Client: My target is a glyoxalase-like domain-containing protein from Actinomycetes, with this sequence: MGLRVDLTLDTRDAVTLAAFWKLALGYEDEPPPAPFTTRDEWVASFGEDPDDAGGGGAWLRDPAGAGPRLVLLDVPEPKVAKNRLHLDIRVAAGPDPWQGITAKADELVAAGGSVQQVYPGHHIVMTDPEGNEFCVGN

My starting minibinder is: RRIYFLSRETERILALAIAESRGLPNPEAARVVAEVFRENGGEVSEIEGDEYYVLIDNELLRLRMKDGKIYFKRLRR

This is the structural model for those sequences.
Amino acid sequence: MGLRVDLTLDTRDAVTLAAFWKLALGYEDEPPPAPFTTRDEWVASFGEDPDDAGGGGAWLRDPAGAGPRLVLLDVPEPKVAKNRLHLDIRVAAGPDPWQGITAKADELVAAGGSVQQVYPGHHIVMTDPEGNEFCVGN
Amino acid sequence: RRIYFLSRETERILALAIAESRGLPNPEAARVVAEVFRENGGEVSEIEGDEYYVLIDNELLRLRMKDGKIYFKRLRR
């Protein structure tokens, strides 16, 4: 392992988008550092620069420890163009890989995502509730 | 706008320093915070009695005690 990579995704509503991405990635909320027991307790324990006012966030981790940390950061700017980087979610291979892909996509639609393009037998292009593009494949 | 993106190790040490300095007067809290960082591999330079530079895990922080809280800012080296 050479480098560590964390991801940051800008959003207008980190709380809402975190719920989607926890489901999409199988990620969980990152616990605060010990001895704090909630993220709110941790943030309240130190001072912040008053010029950082208004922003919220969510910190998500892979419970298996394999995938990168995902930070969702509240920003005032809306999405206005296609993202130049997106994630590829690779569902575990099963006896019917396409069924696994479509089942995942259906789950994500129910959670507020949208299907953009279907490539039968291969992958599905989707957007999250804020229009960020990603793929579900194998 | 900017959220502080500390390494997990630096975050762990800062959390320990905050926990061990809780309830102490500012001069004593500042000394405890400095000691926690030193014990965990930090290089600590005092600026004033309640303000320190700390180099840890390749991150340079400025720490300051104010109103019973640690204020920190990650600095470019």

Where does it sit?

Consultant: Its first helix lies against target P33, P35, F36, W42 and F46. Its N-terminal loop reaches target W59, V71 and L73, and its fourth strand runs past target A44 to E48. Nothing here is measured: all structures and binding effects are a model's predictions.

Client: Binder L6 grazes target R69, while binder E11 touches target P33 and W42 and pairs with R39, near the like-charged E30. Tell me plainly whether L6->V/E11->K helps or harms binding.

Consultant: It harms predicted binding greatly, and no reliable pose emerges. Lysine may clash in charge with target R39, but the substitutions aren't separated.

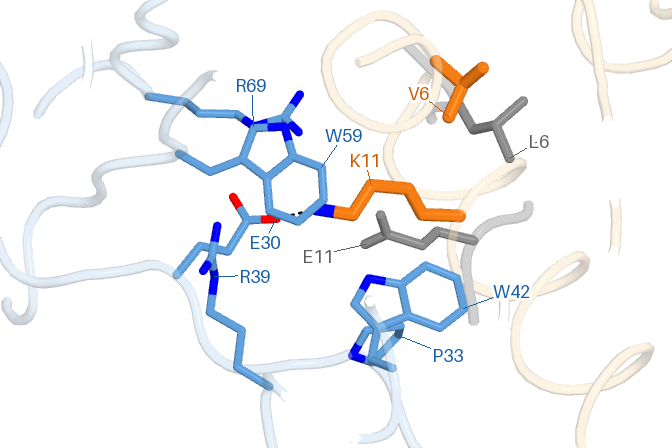
L6->V/E11->K near target E30, R39, W42 and R69, with old side chains gray, new ones orange and target residues blue. These views use one predicted model apiece and draw its polar contacts as dashes; the text follows the consensus of the predictions, so the two can differ.

Client: Binder A15 nestles against target P33, F36 and W42, and binder K69 hydrogen-bonds to the target's A44 backbone. Would A15->G/K69->N be worth keeping?

Consultant: No, predicted binding declines sharply, leaving the placement uncertain. Glycine probably weakens the helix and removes a well-fitted methyl group, while asparagine may fall short of that backbone.

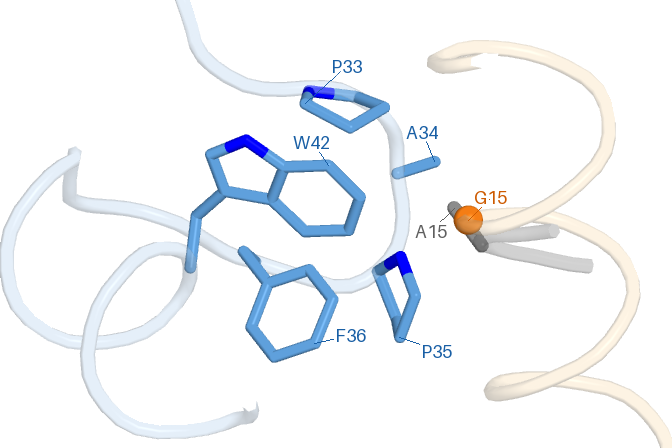
A15->G beside target P33, F36 and W42.

Client: At those same helix positions, does E11->I/A15->Y hold the target more tightly?

Consultant: Seemingly not; its predicted grip is far looser, with no dependable pose. Tyrosine may be too large for alanine's niche, and isoleucine takes the polar tip from position 11.

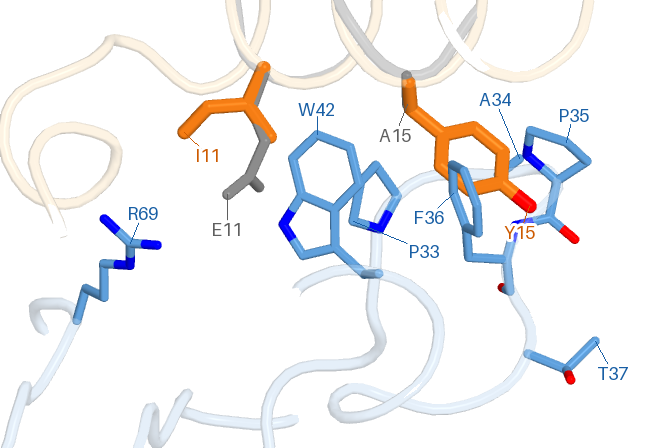
E11->I/A15->Y laid onto the earlier pose, near target P33, F36 and W42.

Client: Binder I3 rests on target W59 and L73, and L6 skims target R69. Does I3->L/L6->V help or harm?

Consultant: Neither, really, in the prediction, so the start remains the running best. Binder L3 just brushes target F46, and V6 makes a backbone hydrogen bond to target R69. Binder R64 gains a salt bridge to target D49, while binder I18 leaves target F36. These shifts may cancel out. Valine's tolerance here points to E11->K as the earlier problem.

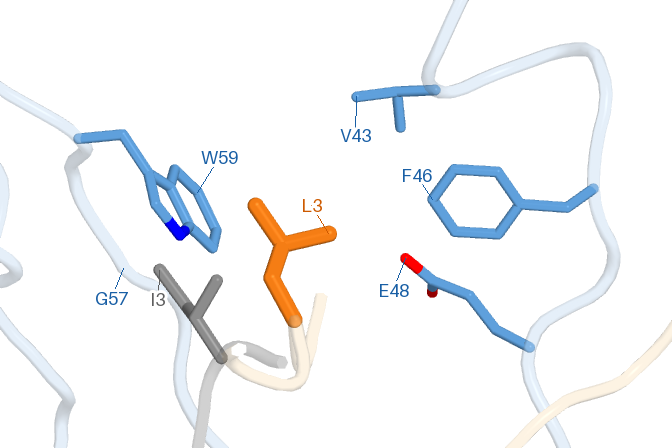
I3->L near target V43, F46 and W59, with the old binder laid onto the new pose.

Client: Binder F5 leans on target V71, and binder I70 shares a backbone hydrogen bond with target G47. Is F5->D/I70->G worth adopting?

Consultant: No, computed binding declines, and the pose is unresolved. Glycine may make the strand too flexible to pair well, though the aspartate could contribute.

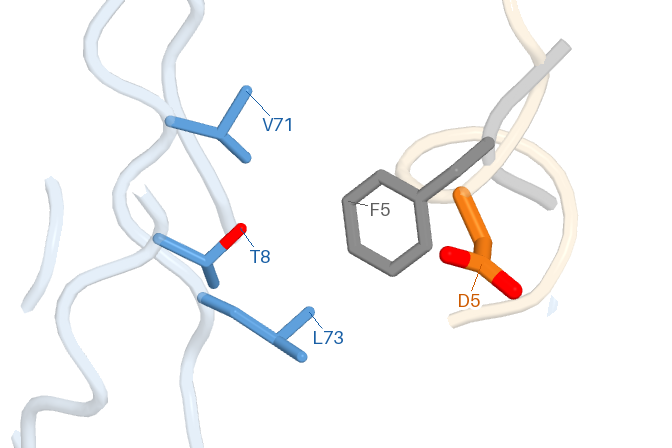
F5->D beside target T8, V71 and L73.

Client: Binder L14 lies against target W42, and F5 against target V71. Does F5->Q/L14->H grip more tightly?

Consultant: Seemingly not; the modelled grip loosens, with no trustworthy placement. Histidine may cover the tryptophan less well than leucine does, but its share of the loss is unknown.

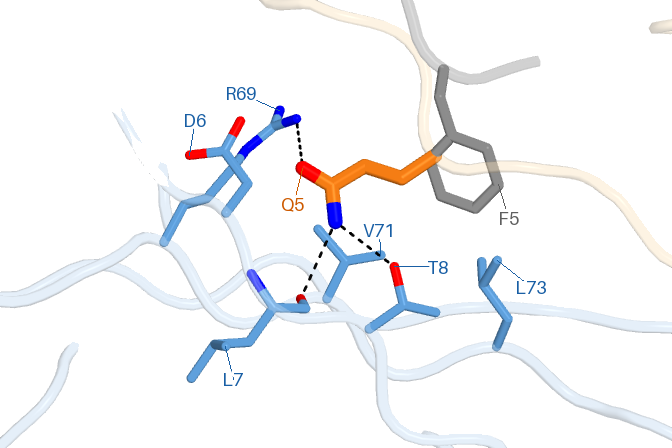
F5->Q near target T8, V71 and L73.

Client: Besides L14 on target W42, binder I18 touches target F36, W42, S45 and F46, and binder R22 grazes target E41. Does L14->V/I18->V/R22->Y help or harm?

Consultant: It is predicted to harm badly, and no convincing pose forms. Valine favors helices less than leucine, and shortening neighboring side chains together may leave a gap over target W42.

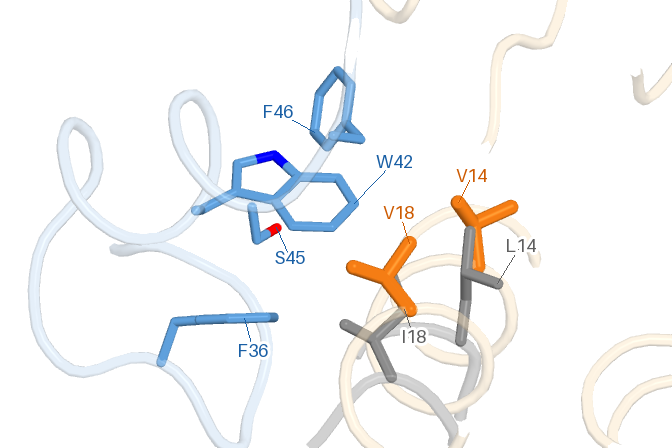
L14->V/I18->V against target F36, W42, S45 and F46.

Client: With I3 on target W59 and L73, and L14 on target W42, would I3->F/L14->V be worth keeping?

Consultant: No, expected binding falls, and the pose is again uncertain. Every variant replacing L14 has lost ground, which suggests leucine suits that spot, though phenylalanine may also crowd the loop.

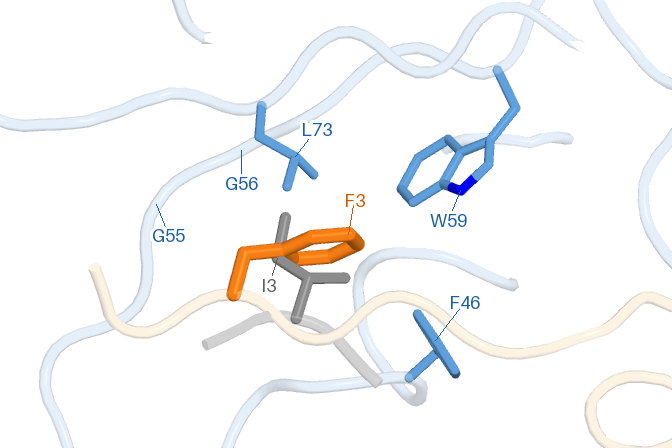
I3->F near target F46, W59 and L73.

Client: Binder R12 only skims target P33, beside E11 with its contacts to target R39 and W42. Does E11->A/R12->Y bind more tightly?

Consultant: Seemingly not; it is predicted to be much weaker and has no settled pose. Alanine offers neither reach nor hydrogen bonding, which may matter beside target W42. Tyrosine's role is unclear.

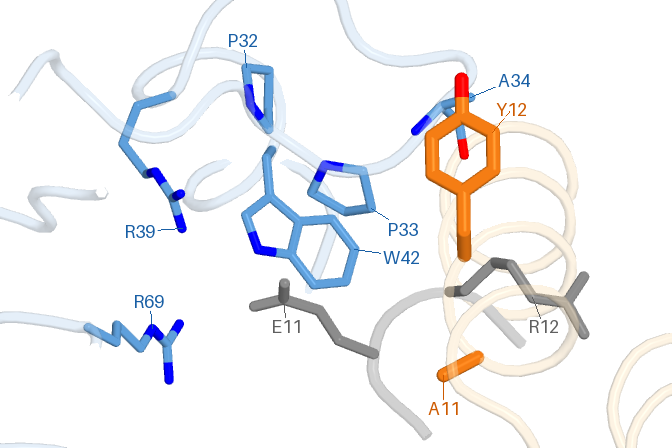
E11->A/R12->Y laid onto the earlier pose, near target P33, R39 and W42.

Client: Binder R1 forms a salt bridge with target E77, and E11 one with target R39. Tell me plainly what R1->S/E11->Q does.

Consultant: It helps predicted binding and becomes the running best. Binder Q11 hydrogen-bonds to target W42 and lies against both W42 and W59. Binder S1 hydrogen-bonds to target E48 and pairs backbones with G54. Binder R2 gains a salt bridge to target D52, while binder F5 leaves target V71. Glutamine plausibly keeps glutamate's reach without repelling target E30, but the loop's new contacts may matter too.

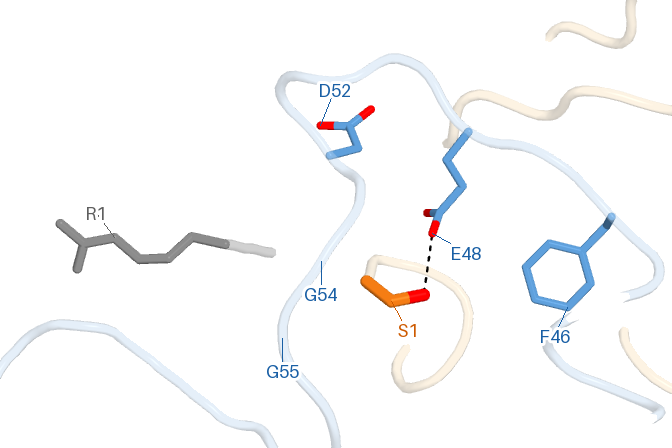
R1->S near target E48, D52 and G54, with the old binder laid onto the new pose.

Client: In that design, binder R2 engages target E48 and D52, while binder L16 has no lasting contact. Should R2->N/L16->E be adopted?

Consultant: No, modelled binding declines. Binder N2 moves onto target L73, E16 stays out of contact, and S1 loses its bonds to target E48 and G54. The loop may be less well anchored in this setting, or glutamate may disturb the binder's own fold.

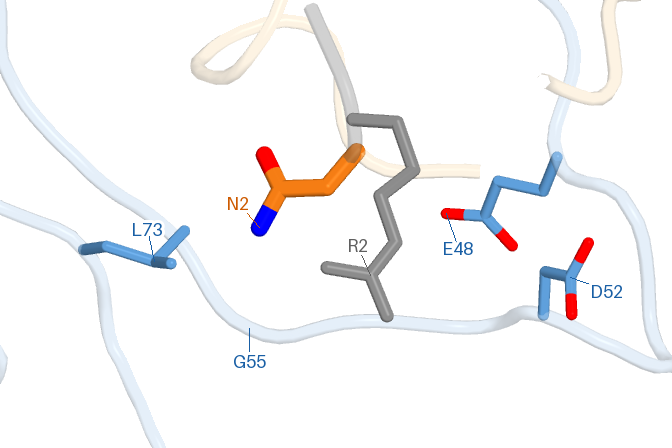
R2->N among target E48, D52, G55 and L73.

Client: Binder Q11 sits against target W42 and W59, and binder D57 brushes target R4. Does Q11->I/D57->T hold on more tightly?

Consultant: Seemingly not; the computed grip loosens drastically, with no credible pose. Isoleucine cannot make glutamine's hydrogen bond to target W42, a likely cost, although D57 changes too.

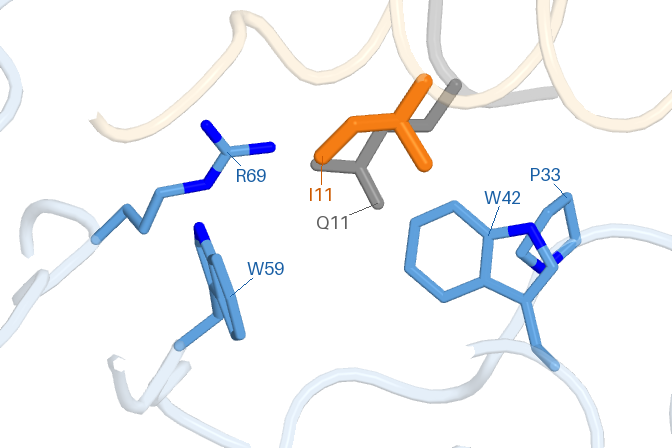
Q11->I near target P33, W42 and W59.

Client: Binder R8 pairs with target E30 and bonds to the P31 backbone. Binder R12 grazes target P33, and binder A19 touches target P35. Does R8->N/R12->L/A19->L help or harm?

Consultant: It harms predicted binding severely, and the placement becomes unreliable. Asparagine cannot keep the salt bridge, and leucine may crowd target P35, but neither effect is isolated.

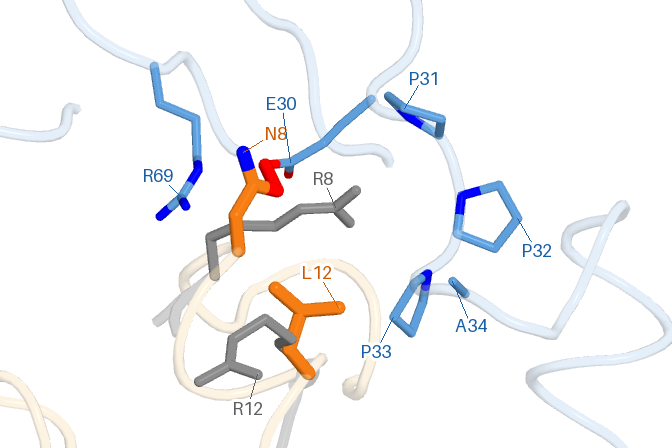
R8->N/R12->L beside target E30, P31 and P33.

Client: Binder I18 contacts target F36, W42, S45 and F46, whereas binder Y53, on the second strand, has no steady contact. Would I18->V/Y53->E be worth keeping?

Consultant: Yes, predicted binding improves, making this the running best. Binder V18 touches only target F36, and E53 stays off the interface. Binder S1 and R2 trade their bonds to target E48 for bonds to D52, and R2 pairs with target D49. The contacts don't clearly explain the gain. Still, valine is evidently tolerated at 18 with L14 and R22 intact.

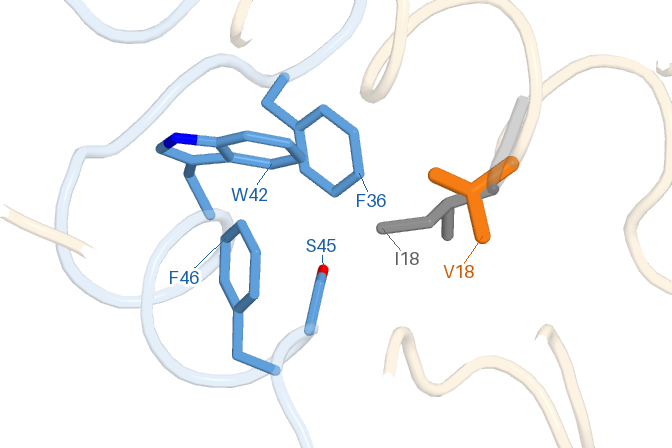
I18->V beside target F36, W42, S45 and F46.

Client: Now binder R2 engages target D49 and D52, F5 rests on target L73, and R12 skims target P33. Does R2->N/F5->G/R12->E grip more tightly?

Consultant: Seemingly yes, by prediction, and it becomes the running best. Binder N2 lies against target G55 and L73 and hydrogen-bonds to the G56 backbone, while G5 only grazes target L73. Binder E12 and R8 settle onto target P33. Since R2->N earlier accompanied a loss, context seems to matter. Perhaps glycine lets the loop bend in a way that aspartate and glutamine at 5 do not.

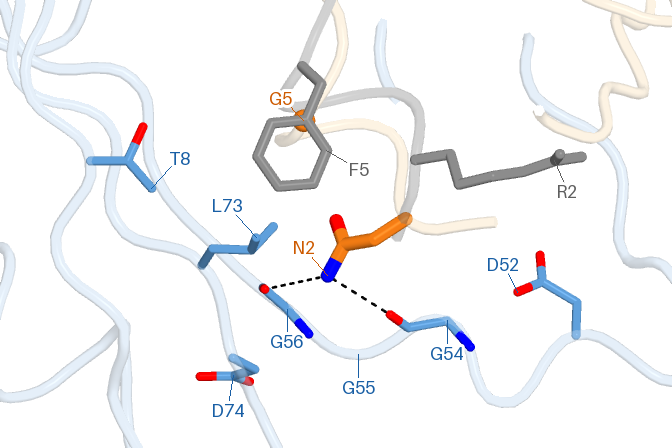
R2->N/F5->G near target G55, G56 and L73.

Client: Binder Y4 lies along target G56 to W59, with a backbone hydrogen bond to W59. Binder E12 touches target P33, and binder Y71 covers target G47 and E48. Does Y4->F/E12->L/Y71->R help or harm?

Consultant: It harms expected binding greatly. Yet binder F4 keeps tyrosine's contacts and adds target R39 and V43, L12 still touches target P33, and R71 forms a salt bridge with target D49. Binder L6, R8 and I70 do lose packing on target F46, P33 and W42, respectively. Those losses may outweigh the gains, but the contacts identify no clear culprit.

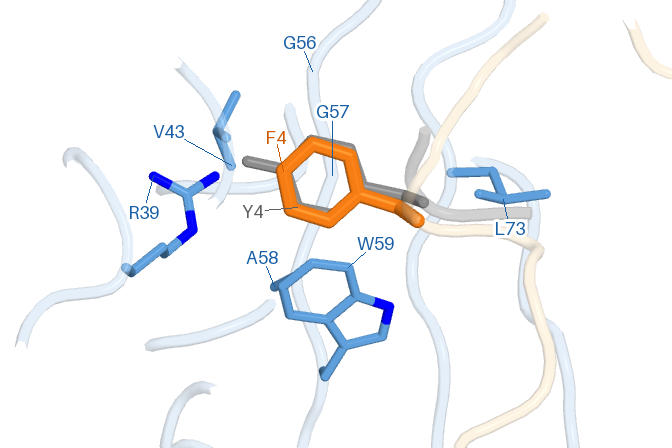
Y4->F near target R39, V43 and G56 to W59.

Client: Binder I3 sits among target V43, F46 and W59, with Y4 along target G56 to W59. Is I3->W/Y4->H worth adopting?

Consultant: No, predicted binding drops steeply. Binder W3 swaps target F46 for W42, and H4 bonds to the target's G57 backbone, losing the bond to W59. Binder S1 and N2 also lose hydrogen bonds, to target D52 and G56. The bulky tryptophan may displace the loop, though histidine could share responsibility.

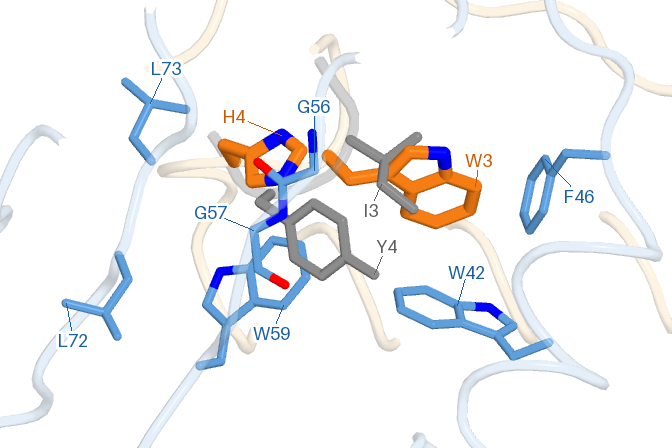
I3->W/Y4->H near target W42, F46, G57 and W59.

Client: Which design is best overall?

Consultant: The one carrying R1->S/R2->N/F5->G/E11->Q/R12->E/I18->V/Y53->E. It has a confidently modelled interface and is predicted to bind far better than the start. Its sequence is: SNIYGLSRETQEILALAVAESRGLPNPEAARVVAEVFRENGGEVSEIEGDEYEVLIDNELLRLRMKDGKIYFKRLRR

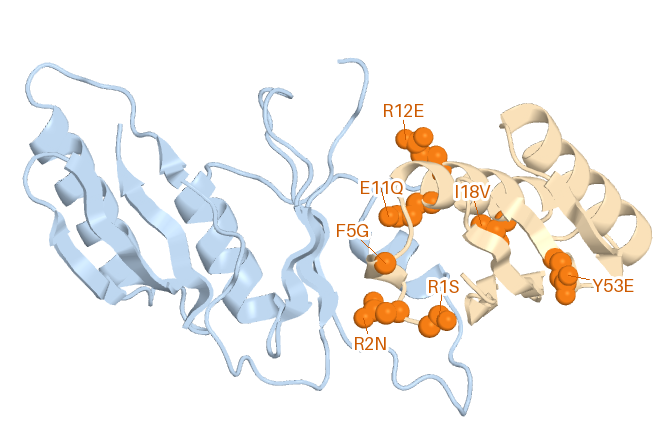
The final complex, with the target pale blue, the binder pale orange and side chains that differ from the start as orange spheres.

Client: What does this target want from a binder?

Consultant: The predictions favor a helix fitted closely to the target's prolines and aromatic rings. On the binder, that means neutral, polar Q11 against target W42 and W59, small A15 and A19 by target P33 and P35, leucine at 14 and modest V18 on target F36. Binder R8 supplies a positive charge for target E30.

They also favor a loop with aliphatic I3 among target V43, F46 and W59, and Y4 along target G56 to W59, supported by small, polar S1 and N2 and flexible G5. On the strand, binder I70 pairs backbones with target S45 and G47, K69 reaches target A44, and Y71 and F72 cover target G47 and F46.

They disfavor large aromatics at binder positions 3 and 15, lysine or nonpolar residues at 11, and glycine at 15 or 70. Every variant combines substitutions, so these preferences for single positions remain inferences.